The target was an anti-anti-sigma regulatory factor from Actinomadura, or possibly one domain of it. Its site was a largely helical surface of hydrophobic side chains bordered by charged ones, and the binder was a nanobody.

Target sequence: MRTPFTTPSGISVKFSPRQTVLRLPAVFGLANYDDLRDCSRRLLDDGTPAMVLDLTGCEYCDPSTMEAILRLHIHVSEVDTPLSLRLPASGTVPRVCATTGVSRVVPVEETGADGPPTHLHGRFRR

Starting nanobody: QVQLVESGGGLVQTGDSLRLSCAASGRTDSINLMGWFRQAPGKERELVAAILKVFSFTYYADFAKGRFTISRDNAKNMLYLRMSSLKPEDTAVYYCAAKENVMGAGVFKNIDYWGQGTQVTVSS

This is the structural model for those sequences.
């Protein structure tokens, strides 16, 4: 089990047997982009069964945030690692994800995060 | 059913530029990703560049960054790849690709539609 850490730009990384969670700081923008990219690539190289990008603490985002999410999604998909978004219940972040269409590309965790994933493996489910 | 037809390939010299075109027809309203792949002799087909419908997001393979530009004209149902500073290692058959479902893992896997390909040959 790896020790949790925080990147220089404030991204909090926590490990569990099932997933690695990257929590974005309250303000995420262009200055944090390279840090997220580099950190996530390193984590994927080390191996993780799944990745969660946690935006529940994010108060402000800009178009660069949406680009960073899409780029991360592409990178994790190329190594067959599932990625999901954890969004705040309300506010600008979930609205921008919906209006830009990002939430139609990157799976979003169900509210509460205590239920089964919406995208279960196994083709027989509805 | 979507049909893809590439054009614009040919023989060029190192350092030249070339623009590939892909005409899409049929039921294109369901396409969420279009892109260019290439296959050199003896190698596997590889991604060159892609554009997603969402946010008009563009993605480039590392070898293409700074030299290639993908773009789309939605009114004409055309996809373009402008290639500059061409090198002999860019010699390949270039394929237009389209995909309907981009949700979840495998964004560039399980492509739904392929063109016939257009040959690009770069001589020294």
């Amino acid at each position: 089990m790896r020790t949790p850490f925080t990147t220089p730009s404030g991204i909090s990384v926590k490990f569990s047997p099932r997933q690695t969670v990257l929590r974005l700081p309250a303000v995420f923008g262009l200055a944090n982009y390279d840090d997220l990219r580099d950190c996530s690539r390193r984590l994927l190289d080390d191996g993780t069964p799944a990745m969660v990008l946690d935006l529940t603490g994010c108060e402000y985002c800009d178009p660069s945030t949406m680009e960073a999410i899409l780029r991360l999604h592409i990178h994790v998909s190329e190594v067959d690692t599932p990625l999901s978004l954890r969004l705040p219940a309300s506010g600008t972040v979930p609205r921008v994800c919906a209006t830009t269409g990002v939430s139609r590309v990157v799976p979003v965790e169900e509210t509460g995060a205590d239920g089964p994933p919406t995208h279960l493996h196994g083709r027989f489910r509805r | 059913q979507v049909q893809l037809v590439e054009s614009g390939g040919g023989l060029v010299q190192t350092g030249d530029s070339l623009r590939l075109s892909c005409a899409a027809s049929g039921r294109t309203d369901s396409i969420n990703l279009m892109g260019w792949f290439r296959q050199a002799p003896g190698k596997e087909r590889e991604l060159v560049a892609a554009i997603l419908k969402v946010f008009s997001f563009t993605y480039y393979a590392d070898f293409a960054k700074g030299r290639f530009t993908i773009s789309r004209d939605n009114a004409k149902n055309m996809l373009y790849l402008r290639m500059s500073s061409l090198k002999p290692e860019d010699t390949a058959v270039y394929y237009c690709a389209a995909k309907e479902n981009v949700m979840g893992a495998g964004v560039f896997k399980n492509i739904d539609y392929w063109g016939q390909g257009t040959q690009v040959t770069v001589s020294s």

All structures and effects here were computed, and no binding measurements contributed. Residues are numbered sequentially along each chain, not by an antibody scheme. Replaced residues always belong to the binder: positions 52 to 59 lay in CDR2, and 102 to 109 in CDR3. Each trial modified the parent, the best design up to that point.

Trial 1 combined L52P, G104A, A105L and F108Y. L52 had grazed target V105, G104 had hydrogen-bonded through its backbone to target H73 and V105, A105 had touched target S77, and F108 had covered target I74 and E78. Predicted affinity fell sharply, and no reliable pose emerged. Proline may have distorted CDR2, or the larger residues crowded CDR3.

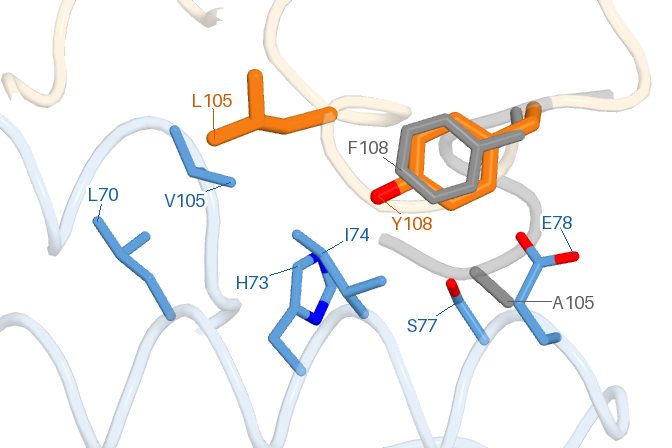
F108Y and A105L laid onto the parent's pose near target H73, I74, S77 and E78, with old side chains gray, new ones orange and target residues blue. These views use one predicted model apiece and draw its polar contacts as dashes; some don't hold up in repeat predictions, and the text doesn't count them.

Trial 2 made the single replacement F57W, where phenylalanine had rested on target E67, L70, R71 and I74. Predicted affinity fell. The variant could not be placed with confidence, perhaps because the indole was too bulky for this stretch of helix.

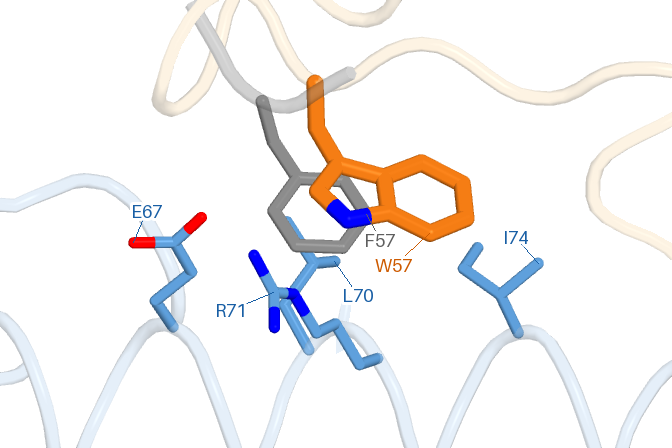
F57W beside target E67, L70, R71 and I74.

Trial 3 joined F57W, at that same helix, to F55L, Y59T and V107A. F55 had touched the target's P63 and T100, Y59 its I74, and V107 its H73. The fall in predicted affinity was large, with no dependable pose. Three smaller side chains may have given up packing, though their effects could not be separated.

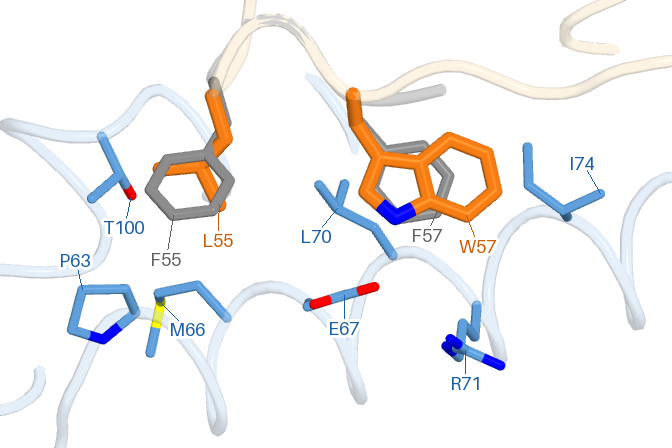
F57W and F55L near target P63, L70, I74 and T100.

Trial 4 paired L52G with Y59V, changing a marginal contact with target V105 and a ring lying on target I74. Predicted affinity dropped steeply, and the pose was uncertain. Valine might not have reached I74, while glycine could have loosened the loop.

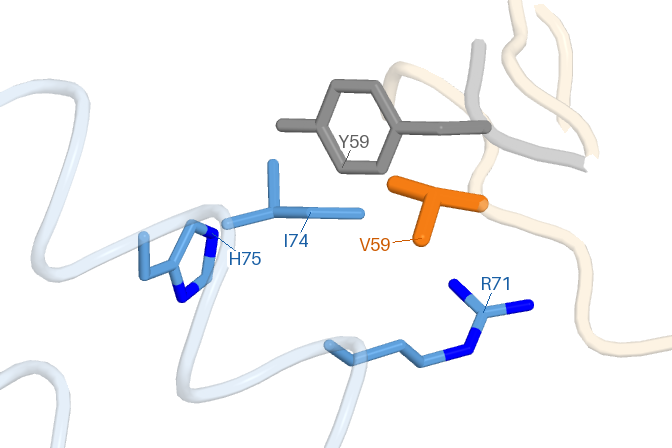
Y59V near target R71, I74 and H75.

Trial 5 introduced F57E and V107Q, where the old residues had packed on the target's E67 to I74 stretch and on its H73, respectively. Predicted affinity fell a long way. No trustworthy pose formed; polar groups probably suited these packing positions poorly, and glutamate could also have repelled target E67.

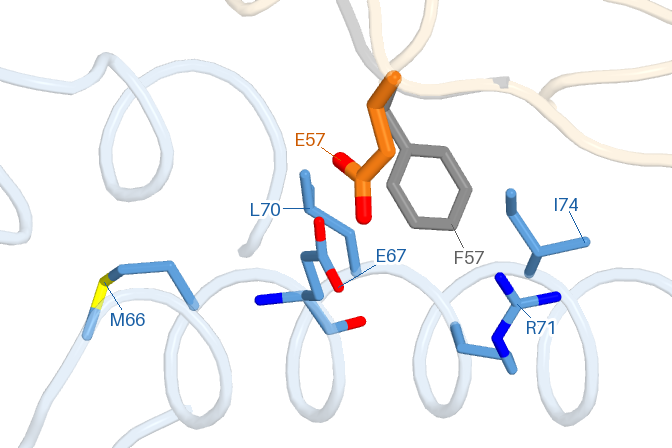
F57E laid onto the parent's pose by target E67, L70, R71 and I74.

Trial 6 took F57E with G104H, F108K and K109H. F57 and F108 had shared target I74, the G104 backbone had bonded to target H73 and V105, and K109 had formed a salt bridge with target D80. Predicted affinity fell heavily, without a credible pose. Losing both rings and a dependable positive charge near D80 was a plausible cause.

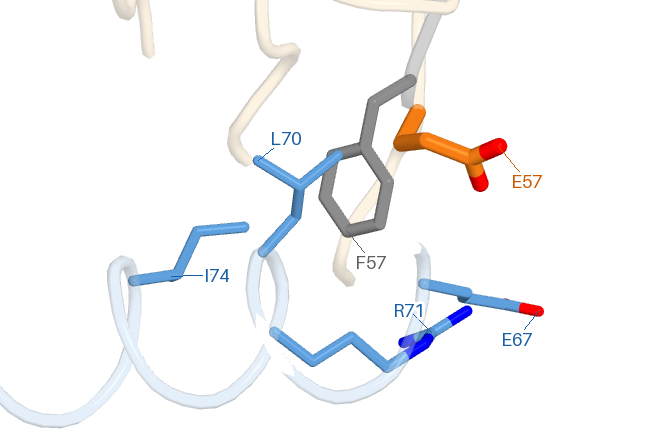
F57E beside target E67, L70, R71 and I74.

Trial 7 tested F57Y alone, adding a hydroxyl to the ring on target E67, L70, R71 and I74. Predicted affinity rose, and the variant became the parent. Y57 packed on target L70 and R71, while binder F55 gained target M66 and V102, and binder Y59 gained target E78. The hydroxyl made no identified hydrogen bond, so the benefit may have come from a small resettling of CDR2.

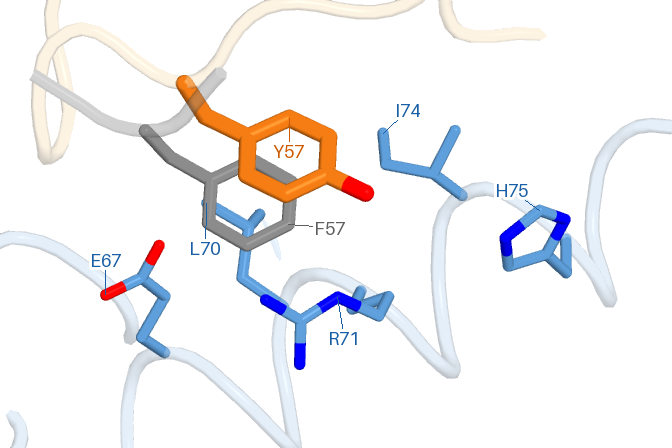
F57Y near target E67, L70, R71 and I74.

Trial 8 combined F55L, Y57R, G104D and A105V. F55 had contacted the target's M66, E67, T100 and V102, and Y57 its L70 and R71. G104 had bonded to its H73 and V105, and A105 had brushed the area around its S77. A large fall in predicted affinity followed, with no convincing pose. Arginine beside target R71, or aspartate in glycine's close quarters, could have been responsible.

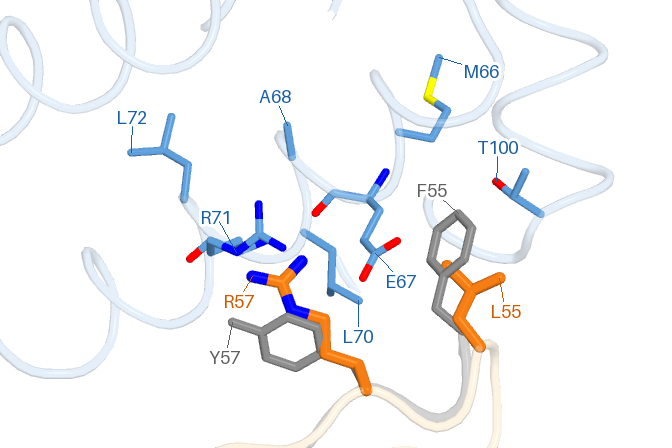
F55L and Y57R laid onto the parent's pose near target M66, L70, R71 and T100.

Trial 9 made only F55N, replacing the ring on target M66, E67, T100 and V102. Predicted affinity fell sharply. N55 touched just target L70. Binder Y57 gained target E67, and the backbone hydrogen bond to target H73 passed from binder G104 to binder V102. A small amide was probably poor cover for this largely nonpolar patch.

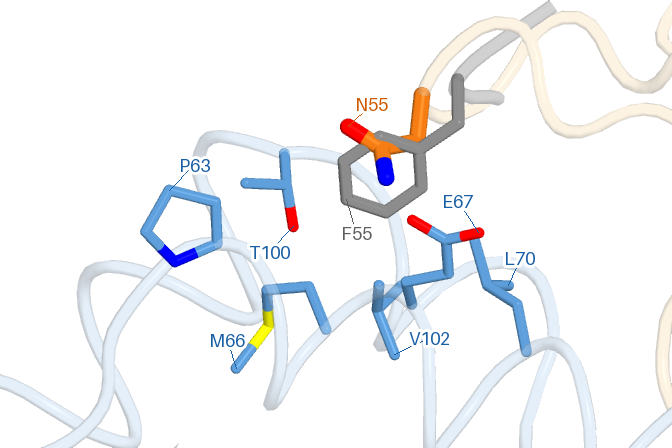
F55N near target M66, L70, T100 and V102.

Trial 10 brought together F55G, M103F, G104I and A105P. F55 had covered the patch around target M66, M103 had lain along target R104 to P107, G104 had bonded to target H73 and V105, and A105 had grazed target S77. Predicted affinity fell far, and the pose was unresolved. Glycine presumably uncovered the patch, while the other replacements may have reshaped CDR3.

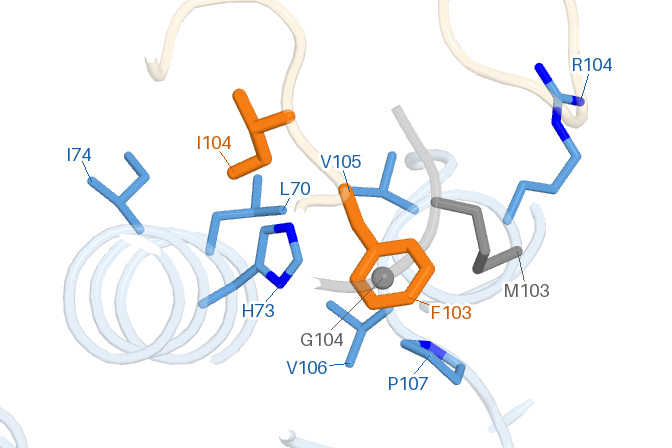
M103F and G104I near target H73 and R104 to P107.

Trial 11 paired V54I with V102G. Binder V54 had sat against target L70, G101 and V105, and binder V102 against that same V105. Predicted affinity dropped substantially, leaving no reliable pose. Either crowding at 54 or lost packing at 102 could have explained it.

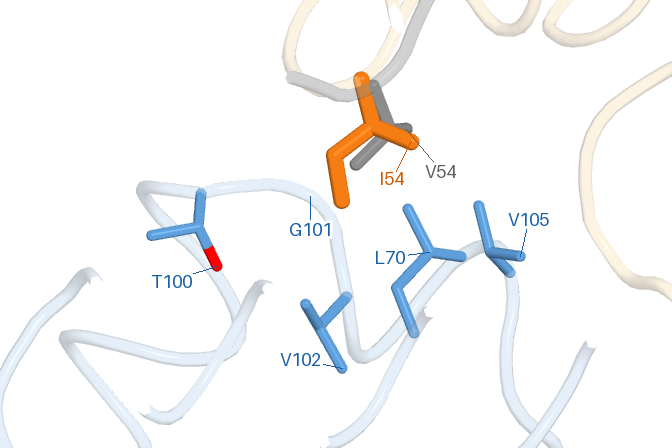
V54I among target L70, G101, V102 and V105.

Trial 12 tried V107L, lengthening a side chain that now rested on target I74. Predicted affinity fell. Leucine still packed on I74, so the contacts did not explain the decline.

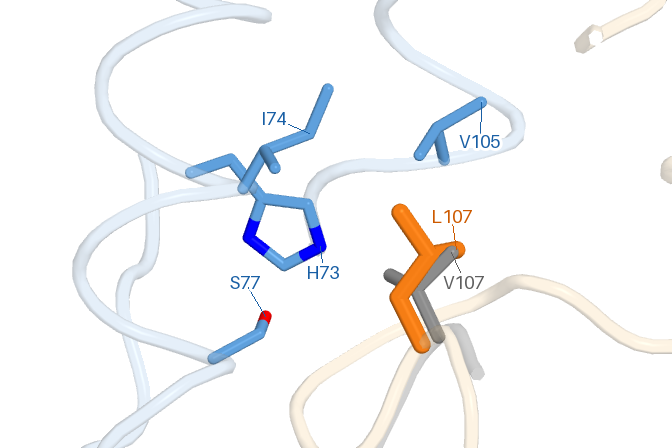
V107L near target H73, I74 and S77.

Trial 13 combined F55L, V102I, A105S and K109R. F55 had covered the target's M66, E67, T100 and V102, while binder V102 had touched its V105. A105 had skimmed the area around its S77, and K109 had paired with its D80. Predicted affinity rose, and all four replacements entered the parent.

L55 packed on target M66, L70 and T100. I102 kept target V105 and hydrogen-bonded through its backbone to target H73, a bond that binder G104 lost. S105 hydrogen-bonded to target D80, R109 kept the salt bridge, and binder G106 gained a backbone bond with target S77. The added polar contacts may have helped, but no replacement could be credited alone.

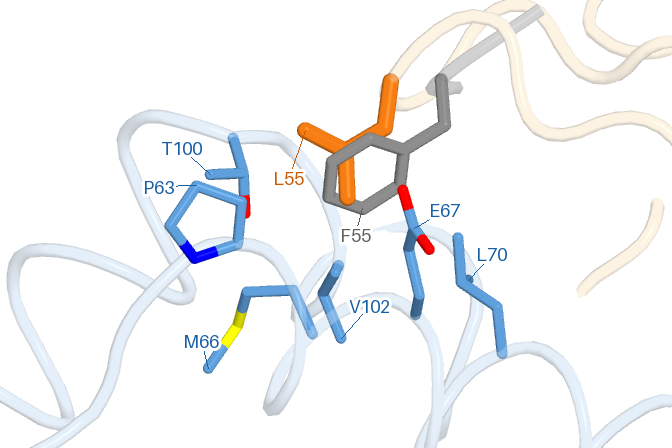
F55L near target M66, L70 and T100.

Trial 14 introduced L55G, Y59R, I102Y and F108K. L55 had covered the patch around target M66, Y59 and F108 had flanked target I74, and I102 had met target H73 and V105. The loss of predicted affinity was large, and no pose was convincing. Surrounding a hydrophobic isoleucine with positive charges probably contributed.

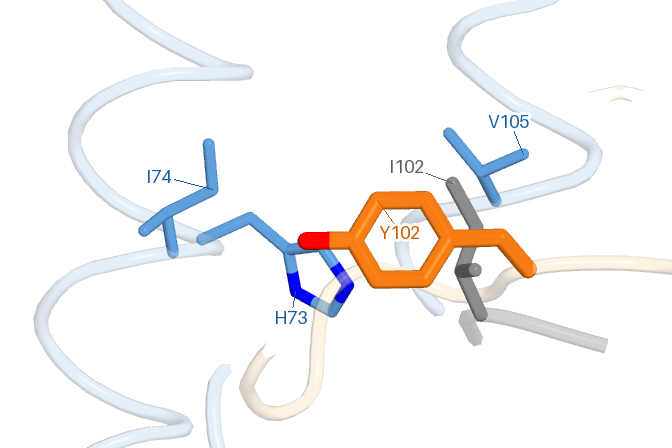
I102Y laid onto the parent's pose near target H73, I74 and V105.

Trial 15 made L55K, Y59D, G104D and F108L. L55 had packed on target M66, L70 and T100, both rings had touched target I74, and G104 had lain lightly against target H73 and S77. Predicted affinity fell steeply, with no secure pose. Charges on nonpolar surfaces were a likely cost, and D59 may have repelled target E78.

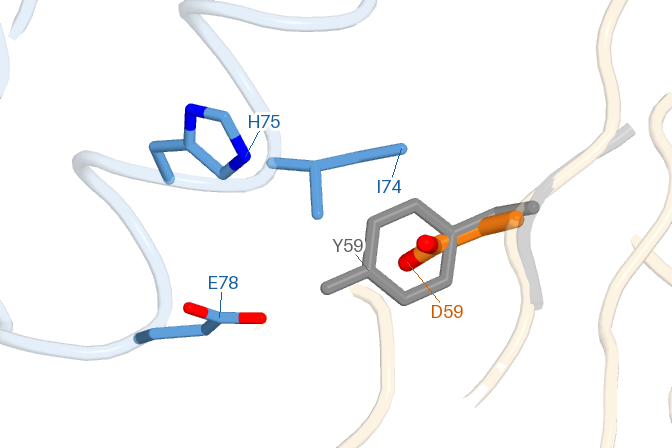
Y59D laid onto the parent's pose near target I74, H75 and E78.

Trial 16 combined Y57F, I102V, S105P and R109K. Y57 had spanned target E67, L70, R71 and I74, I102 had met target H73 and V105, and S105 and R109 had both engaged target D80. Predicted affinity fell. F57, V102 and K109 kept those contacts, and binder G104 regained its backbone bond with target V105, but P105 only grazed target S77. Losing serine's bond to D80 may have mattered, as may the return to phenylalanine.

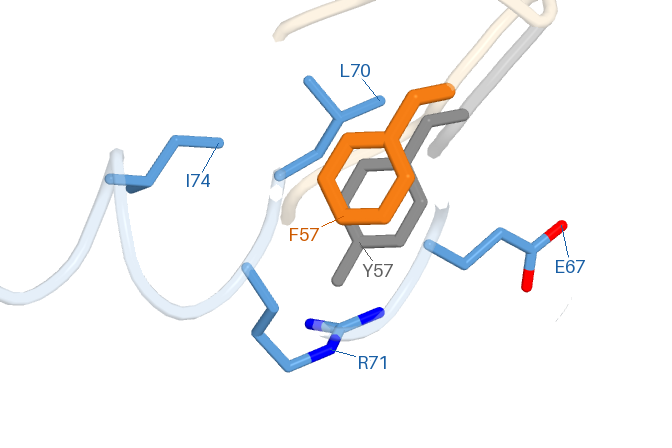
Y57F beside target E67, L70, R71 and I74.

Trial 17 paired M103S with V107L. M103 had touched target R104, V105 and P107; V107 had packed on target H73, I74 and S77, with a backbone bond to S77. Predicted affinity rose, and both replacements were kept. Binder S103 touched only target V105, L107 packed on target H73 and I74, and binder Y59 gained packing and a hydrogen bond with target H75. Since V107L alone had lowered predicted affinity in an earlier parent, the gain may have come from serine or from leucine's changed surroundings.

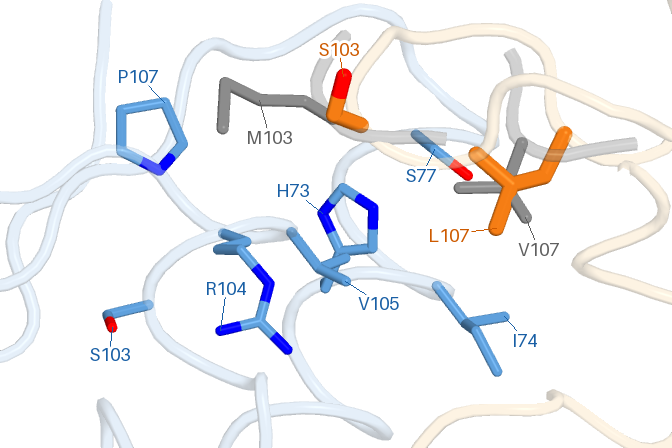
M103S and V107L near target H73, I74, R104 and V105.

That variant was the best overall, carrying F55L, F57Y, V102I, M103S, A105S, V107L and K109R. Its modelled interface was confident, and its predicted affinity stood far above that of the start.

Final nanobody: QVQLVESGGGLVQTGDSLRLSCAASGRTDSINLMGWFRQAPGKERELVAAILKVLSYTYYADFAKGRFTISRDNAKNMLYLRMSSLKPEDTAVYYCAAKENISGSGLFRNIDYWGQGTQVTVSS

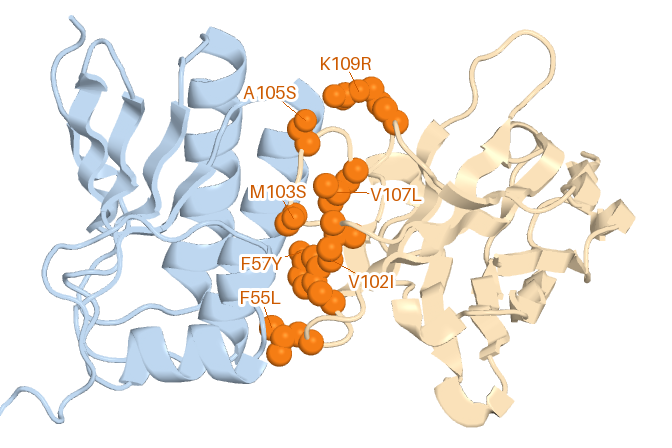
The final complex, with the target pale blue, the binder pale orange and side chains differing from the start as orange spheres.

For this target, the predictions favored nonpolar cover around its M66, L70 and I74. In the binder, that meant valine at 54, leucine or phenylalanine at 55, tyrosine at 57 and 59, and phenylalanine at 108, with aliphatic residues at 102 and 107 against target V105, H73 and I74. Position 103 did not need a long side chain. At the polar edge, the best designs met target D80 with a small hydrogen-bond donor at 105 and a positive charge at 109, and bonded through the CDR3 backbone to target H73 and S77.

The predictions disfavored tryptophan at 57 and asparagine at 55, each tested alone. On weaker evidence from combined replacements, they also argued against charges at 55, 57, 59 or 108, against shrinking packing residues to glycine, and against any side chain in place of binder G104.